# Fitting a minibinder to an Eikenella acetyltransferase

A tryptophan on a short helix is the landmark of this site on a GCN5 family acetyltransferase from Eikenella. Nonpolar side chains, glycine-rich loop backbone and several glutamates lie around it. The starting binder was a helical protein of 84 residues.

Target sequence: MSQSPYPPAAYPEKVGTYPALCHSGGGYFYDDVLEYRVWCHPERGAPDLYEGDDYFHAFATHAEALAFAKGQPGSEAPLVLVRQQEYIDEPQPGTFIRRTGERITEWLPEWLENSRRQPGSIEAFLA

Starting binder: SRGGYMEDLAKLVRSLPPEYRQFFIERFAGYLKEKFRKLSEEKRKELVEKLVEVYKEKGPKYDLDNKEDKQKFHLIVLEVIESQ

Modelled complex:
């Protein structure tokens, strides 16, 4: 029985097609899980596939990513790539601003807990 | 190389006592992610140690279910983050 609480990729057919470069901010809410990523580091024992460069493998589920990471020396624990359509920015301590506009960013899987954007989520956060 | 900054962030979250993890995720996740991305490996590891210490030493002095205490502790943690 699976113990992963994390959603599978919303668009399984697109797993592995997203760019490595993504937005750096957190944003507090997500709209979709896009893929789970396991970054691999040749300098830490992962296979050297791209002339010494780090690389990642993408997966549709956290369980698949975790199983791969456990079996791959030189890898990180899974990260998750999310799509955000509306989110919270914090440009200064204590200042919260709604932002709109599609972006993708990497999160820790733990951040998915209670962070799915629903109608009213942004308003409730800002109240 | 990416530098492993997300690994350091994960270590921090997992080193916090369970009662502080959700508060940290809700209040600091995006902010600290951006900070860790810009810090050197040495500074990230130092900040992890300082933040764990702040939660252990000062966290019990604040009731995180109380709005005023939550905000006060939030500012204390931010000051530590900004000192790096």
């Amino acid at each position: 029985m699976s113990q992963s609480p994390y959603p599978p990729a919303a668009y399984p057919e697109k797993v592995g097609t997203y760019p490595a470069l993504c937005h750096s901010g957190g944003g507090y809410f997500y709209d979709d899980v896009l893929e789970y990523r396991v970054w691999c580091h040749p300098e830490r024992g992962a296979p050297d596939l791209y002339e010494g460069d780090d690389y990642f493998h993408a997966f549709a589920t956290h369980a698949e990513a975790l199983a791969f990471a456990k079996g791959q020396p030189g890898s990180e624990a899974p990260l998750v790539l999310v799509r955000q359509q509306e989110y919270i920015d914090e440009p200064q301590p204590g200042t919260f601003i709604r932002r709109t506009g599609e972006r993708i960013t990497e999160w820790l899987p733990e951040w998915l807990e209670n962070s799915r954007r629903q109608p009213g989520s942004i308003e409730a956060f800002l109240a | 190389s990416r530098g492993g900054y997300m690994e350091d962030l994960a270590k921090l979250v997992r080193s916090l006592p369970p009662e502080y993890r959700q508060f940290f995720i809700e209040r600091f996740a995006g902010y600290l992610k951006e900070k860790f991305r810009k810090l050197s490996e040495e500074k990230r590891k130092e900040l992890v140690e300082k933040l764990v210490e702040v939660y252990k030493e000062k966290g019990p002095k604040y009731d995180l279910d109380n709005k005023e205490d939550k905000q006060k502790f939030h500012l204390i943690v931010l000051e530590v983050i900004e000192s790096q």

Every structure and outcome here was computed, and nothing was measured in the laboratory.

Binder Leu9, Ile25, Ala29 and Lys33 began against that tryptophan, target Trp111, while binder Met6 rested on target Leu79, Trp107 and Leu108. Each round mutated the current lead, meaning the best design so far, and was compared with it.

## The polar edges of helices 1 and 2

Round 1 changed binder Gln22 to Phe and Glu26 to Tyr. The glutamine had grazed target Glu113 and Asn114, and the glutamate had grazed target Tyr28. The variant ranked worse and was set aside. It could not be placed reliably, so any explanation is tentative, but two aromatic rings may have been too bulky for this edge.

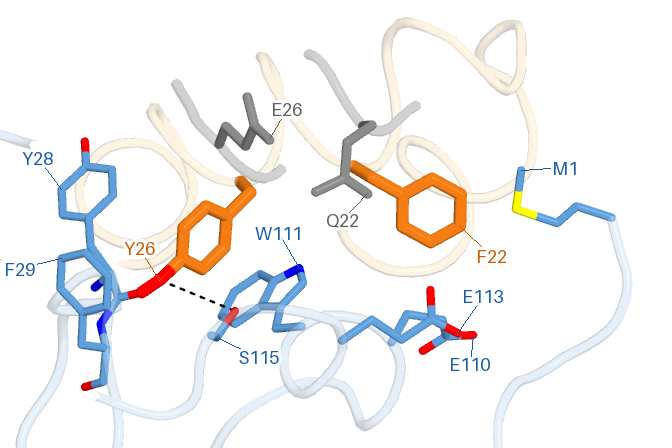
Binder Gln22 to Phe and Glu26 to Tyr near target Tyr28, Trp111 and Glu113, with old side chains gray, new ones orange and target residues blue. The close-ups each come from a single predicted structure, whose polar contacts are dashed; a bond that most other predictions lack is treated as absent in the text.

Round 2 combined Glu7 to Pro with Tyr31 to Arg. Binder Glu7 had formed a salt bridge with target Arg44 and leaned on target Glu76, while Tyr31 only brushed target Glu90. The result was a predicted loss, with no dependable binding geometry. Proline removes the charge and lacks a backbone NH, so it may have cost the salt bridge and disturbed helix 1.

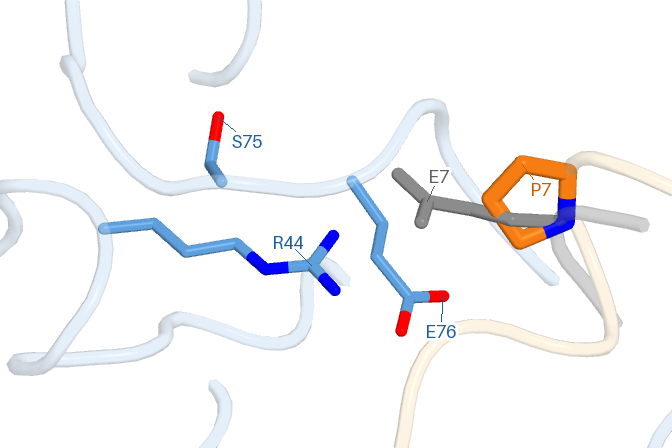
Binder Glu7 to Pro beside target Arg44, Ser75 and Glu76.

In round 3, the same Glu7 became Asp, and Arg27, which had a backbone hydrogen bond with target Tyr28, became Lys. This pair was also expected to hurt, and its placement was uncertain. Both mutations preserved charge, which suggests that reach or shape mattered at one or both positions. The starting design remained the lead.

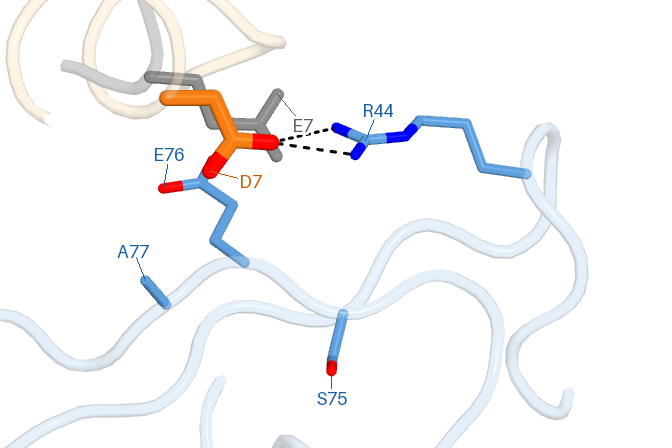
Binder Glu7 to Asp with target Arg44 and Glu76.

## Helix 4 and the target's Glu90 loop

Round 4 changed Phe36 to Leu and Leu78 to Arg. Binder Phe36 had no consistent target partner, and Leu78 lay against target Pro93. The variant ranked better and became the current lead. Arg78 still rested on Pro93 and added a salt bridge to target Glu90, while Leu36 stayed out of contact. Binder His74 also gained a hydrogen bond to Glu90, binder Leu75 met Pro93, and binder Arg2 paired with target Glu76. Arginine plausibly suits this spot because its hydrocarbon stem can cover a proline while its tip reaches an acid, although its effect was not separated from that of Leu36.

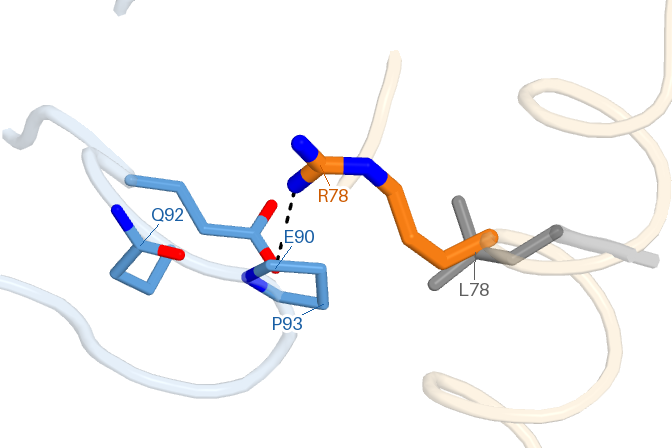
Binder Leu78 to Arg beside target Glu90, Gln92 and Pro93.

## Side chains facing the target's rings and loops

Round 5 paired Glu26 to Arg with Arg27 to Lys. In the current lead, binder Glu26 lay on target Tyr28, and Arg27 on target Phe96 and Phe125. The predicted loss was large, and the lead was kept. No trustworthy complex emerged. Lysine lacks the flat guanidinium group that sits well against aromatic rings, but the charge reversal at position 26 could equally have been responsible.

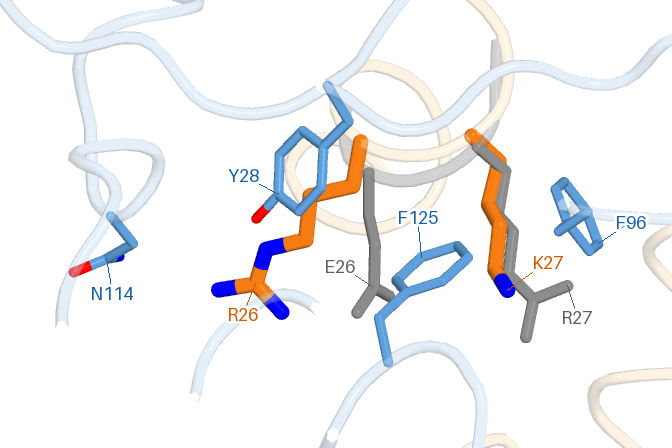
Binder Glu26 to Arg and Arg27 to Lys, overlaid on the earlier design's pose, near target Tyr28, Phe96 and Phe125.

Round 6 made three mutations: Leu9 to Ile, Arg37 to Lys and Arg78 to Lys. The old residues had touched target Leu108 and Trp111, target Ser24, and target Glu90 and Pro93, respectively. The variant ranked far worse, had no settled position on the target and was dropped. Isoleucine branches closer to the backbone than leucine, and lysine offers fewer hydrogen bond donors than arginine, so even these conservative swaps may have spoiled the fit.

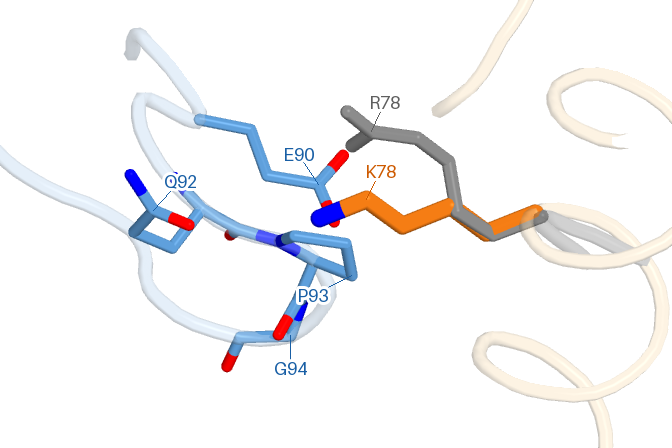
Binder Arg78 to Lys, overlaid on the earlier design's pose, with target Glu90 and Pro93.

Round 7 tried Tyr20 to Phe and Lys33 to Gln. Binder Tyr20 had no regular target contact. Lys33 had touched target Ser24 and Trp111 and donated hydrogen bonds to target Thr105 and the Glu106 backbone. The ranking was essentially unchanged, so the lead stayed. Gln33 still met Ser24 and Trp111 and bonded to the backbone of target Gly25 and Glu106, while binder Arg37 gained a hydrogen bond to Ser24. A neutral amide apparently could stand in for the charged amine.

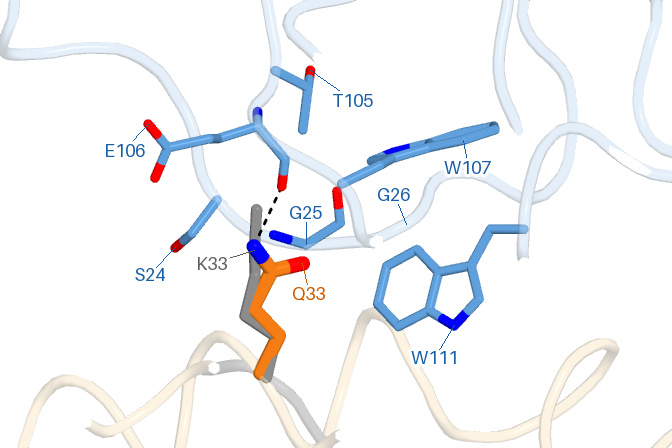
Binder Lys33 to Gln among target Ser24, Gly25, Glu106 and Trp111.

Round 8 introduced Glu34 to Ile, Lys67 to Met and Arg78 to Gln. Binder Glu34 had skimmed target Ser24 and Gly25, Lys67 had skimmed target Ala127, and Arg78 had held the salt bridge to target Glu90. The set was expected to hurt badly and was rejected, with no reliable pose to inspect. Glutamine cannot form that salt bridge. Together with round 6, this suggested a preference for arginine at position 78, though both variants carried other mutations.

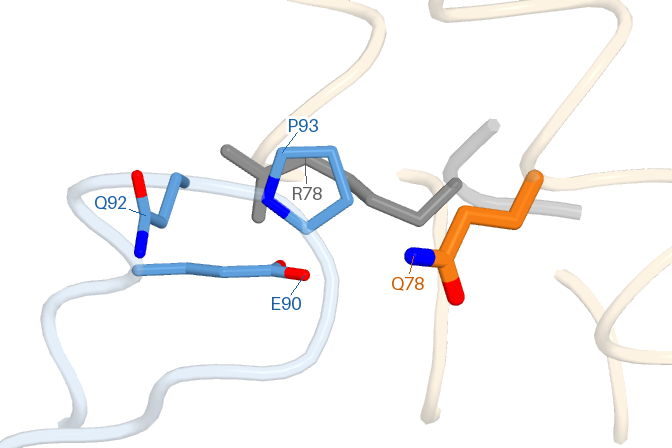
Binder Arg78 to Gln near target Glu90 and Pro93.

## The margins of the interface

Round 9 changed binder Ser15 to Gln and binder Ile76 to Glu, neither of which had a lasting contact with the target. The pair brought a predicted gain and was carried forward. The new residues also stayed clear of the target, and binder Lys33 lost its packing against target Trp111. The contacts did not explain the improvement.

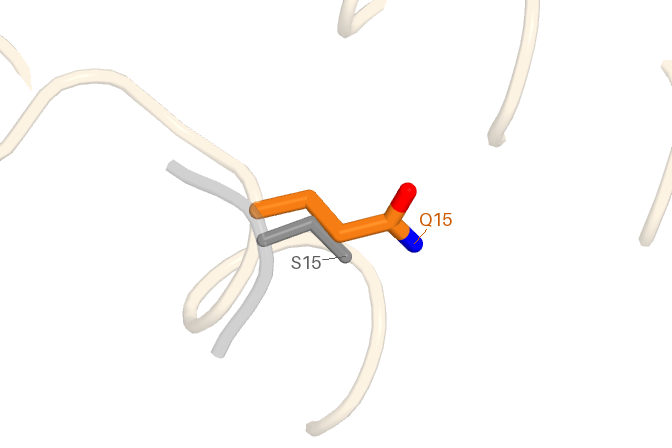
Binder Ser15 to Gln, with no target residue close enough to be drawn.

In round 10, Val13 became Thr and Gln71 became Thr. Binder Val13 had just reached target Trp111, while Gln71 had rested on target Gly94 and bonded to its backbone. The variant ranked better and took over as the lead. Thr13 lightly touched target Leu108, Glu110 and Trp111, and Thr71 gave up the Gly94 contact. Threonine keeps valine's shape while adding a hydroxyl, which may suit a border between nonpolar and acidic residues, but either mutation could have supplied the gain.

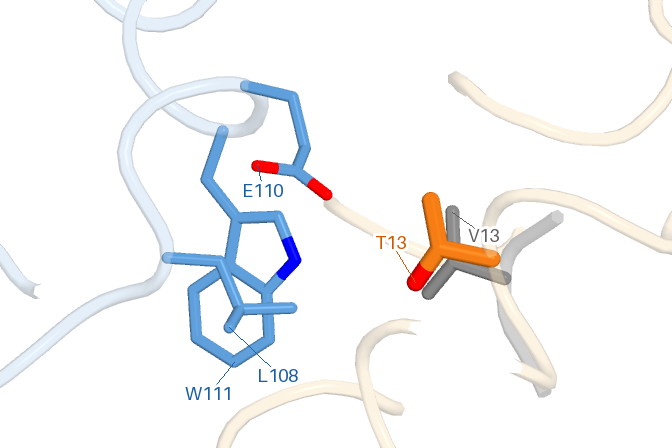
Binder Val13 to Thr near target Leu108, Glu110 and Trp111.

## The N terminus and the surface around target Trp111

Round 11 combined Arg2 to Pro, Met6 to Tyr and Ala29 to Val. Binder Arg2 had touched target Trp39 and His41, formed salt bridges with target Glu76 and Glu106, and made a backbone hydrogen bond with target Asp54. Met6 had covered target Leu79, Trp107 and Leu108, and Ala29 had met Trp111. A large predicted loss followed, leaving the lead in place. Pro2 kept none of the arginine's contacts. Tyr6 bonded to Glu106 but lost Trp107, and Val29 stayed on Trp111. A few contacts appeared elsewhere, but they probably could not make up for the missing salt bridges and altered packing.

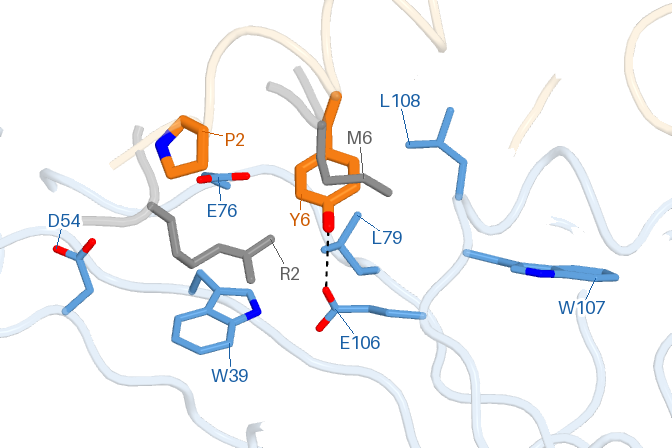
Binder Arg2 to Pro and Met6 to Tyr with target Trp39, Glu76, Leu79, Glu106 and Trp107.

Round 12 changed Lys11 to Glu and Lys33 to Gln. Binder Lys11 had no steady partner, and Lys33 now touched target Ser24 and bonded to the Glu106 backbone. The variant ranked level with the lead and was not adopted. Gln33 added contact with target Trp111 and a bond to the Gly25 backbone, while Glu11 remained unengaged. Extra contacts evidently did not guarantee a better ranking.

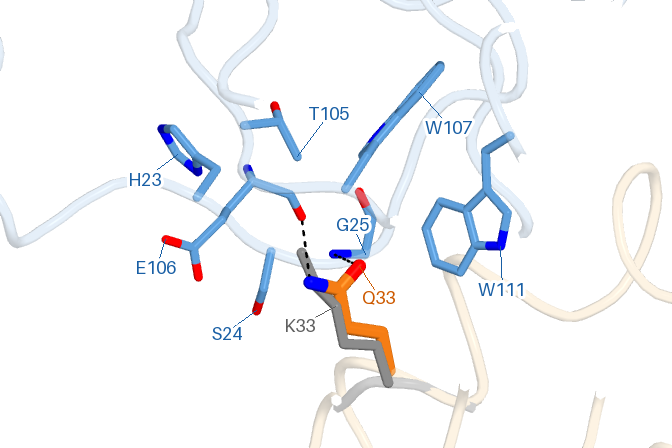
Binder Lys33 to Gln beside target Ser24, Gly25, Glu106 and Trp111.

Round 13 tested Met6 to Trp, at the patch formed by target Leu79, Trp107 and Leu108, together with Ile25 to Met, where the isoleucine had lain on target Trp111. It ranked far worse, yielded no convincing arrangement and was discarded. Both aromatic replacements for Met6 had now appeared in much poorer designs, which hinted that a flexible chain fits better there than a rigid ring.

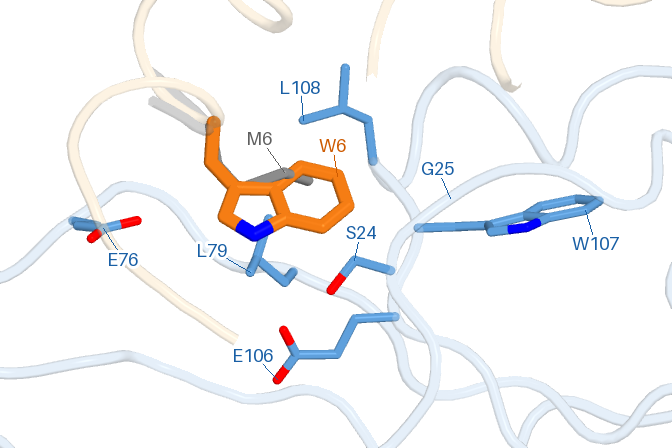
Binder Met6 to Trp near target Leu79, Trp107 and Leu108.

Round 14 changed Glu26 to Phe and Gly30 to Tyr. Binder Glu26 had only grazed target Tyr28, and Gly30 had sat lightly against target Ser24, Gly25, Gly26 and Trp111. The predicted loss was again large, and the lead held. Phe26 spread across target Tyr28, Phe29, Ser115 and Phe125, while Tyr30 pressed on Gly25. Glycine may have let helix 2 approach that loop more closely than tyrosine could. However, every variant replacing Glu26 had also ranked worse, so the cause remained open.

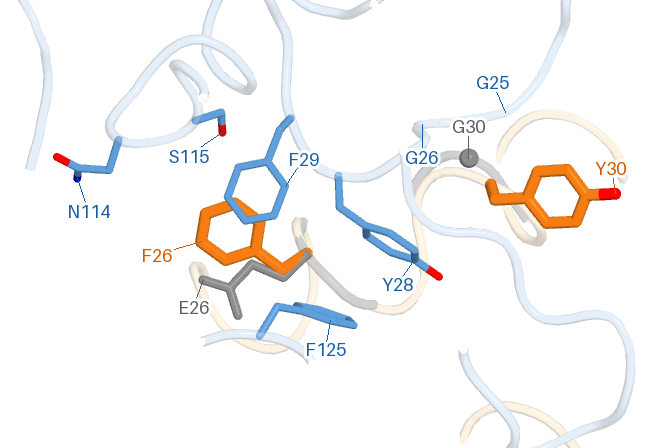
Binder Glu26 to Phe and Gly30 to Tyr with target Gly25, Tyr28, Phe29 and Phe125.

## Positions on and behind the binding face

Round 15 brought together Tyr20 to Phe, Leu32 to Val and Lys33 to Gln. Of these binder residues, only Lys33 had consistently engaged the target, at Ser24 and the Glu106 backbone. The combination was expected to help and became the current lead. Gln33 again reached target Trp111 and the Gly25 backbone. Binder Gly3 gained a backbone bond with target Asp54 and binder His74 settled against target Glu90, while binder Glu34 and Lys67 lost hydrogen bonds. Phe20 and Gln33 had made no difference in round 7, so Val32 may have contributed through the binder's own packing. The lead had changed since then, however, so this was not a clean comparison.

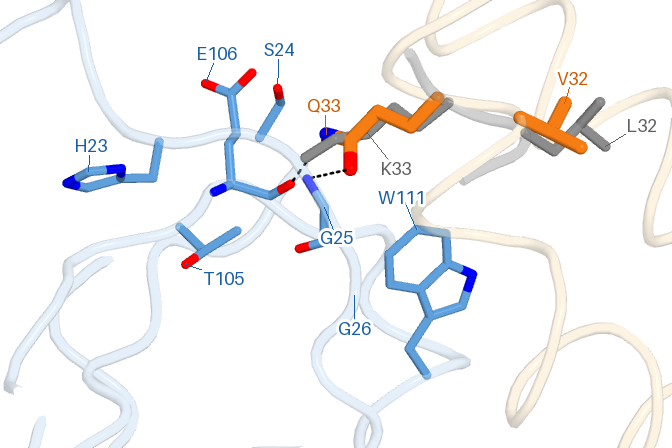
Binder Leu32 to Val and Lys33 to Gln near target Ser24, Gly25, Glu106 and Trp111.

Round 16 changed Lys11 to Glu and Thr71 to Asn, two binder positions without persistent target contacts. The prediction showed no real change, and the lead was retained. Neither new residue engaged the target, and binder His74 lost its packing on target Glu90. Both positions seemed tolerant of these polar swaps.

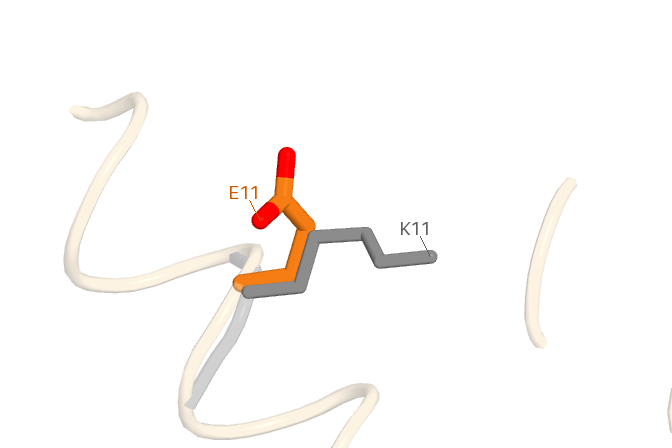
Binder Lys11 to Glu, with no target residue near enough to be shown.

## What the site favors

The round 15 design was the best overall. It carried the mutations from rounds 4, 9, 10 and 15, ranked far better than the start and had a confidently predicted interface.

Final binder: SRGGYMEDLAKLTRQLPPEFRQFFIERFAGYVQEKLRKLSEEKRKELVEKLVEVYKEKGPKYDLDNKEDKTKFHLEVREVIESQ

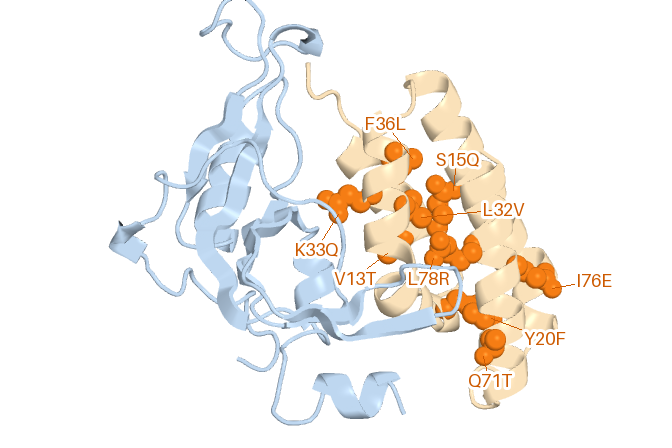
The final complex, with the target pale blue, the binder pale orange and side chains that differ from the start as orange spheres.

The predictions favor a nonpolar center built from modest side chains: binder Met6, Leu9, Ala10, Ile25 and Ala29 across target Leu79, Trp107, Leu108 and Trp111. Beside it, binder position 33 suits a long hydrogen bond donor, glutamine or lysine, that can reach the target's backbone.

Around that center, they favor long, complementary charges: binder Arg2 for target Glu76 and Glu106, binder Glu7 for target Arg44, and binder Arg78 for target Glu90. Binder His74 and Leu75 support this last patch at target Glu90 and Pro93.

Because mutations always came in groups, the cautions are provisional. The predictions argue against aromatic rings at binder positions 6, 22, 26 and 30, proline at 2 or 7, and replacing Glu26. They also discourage swapping Glu7, Arg27 or Arg78 for a shorter residue, even one of the same charge.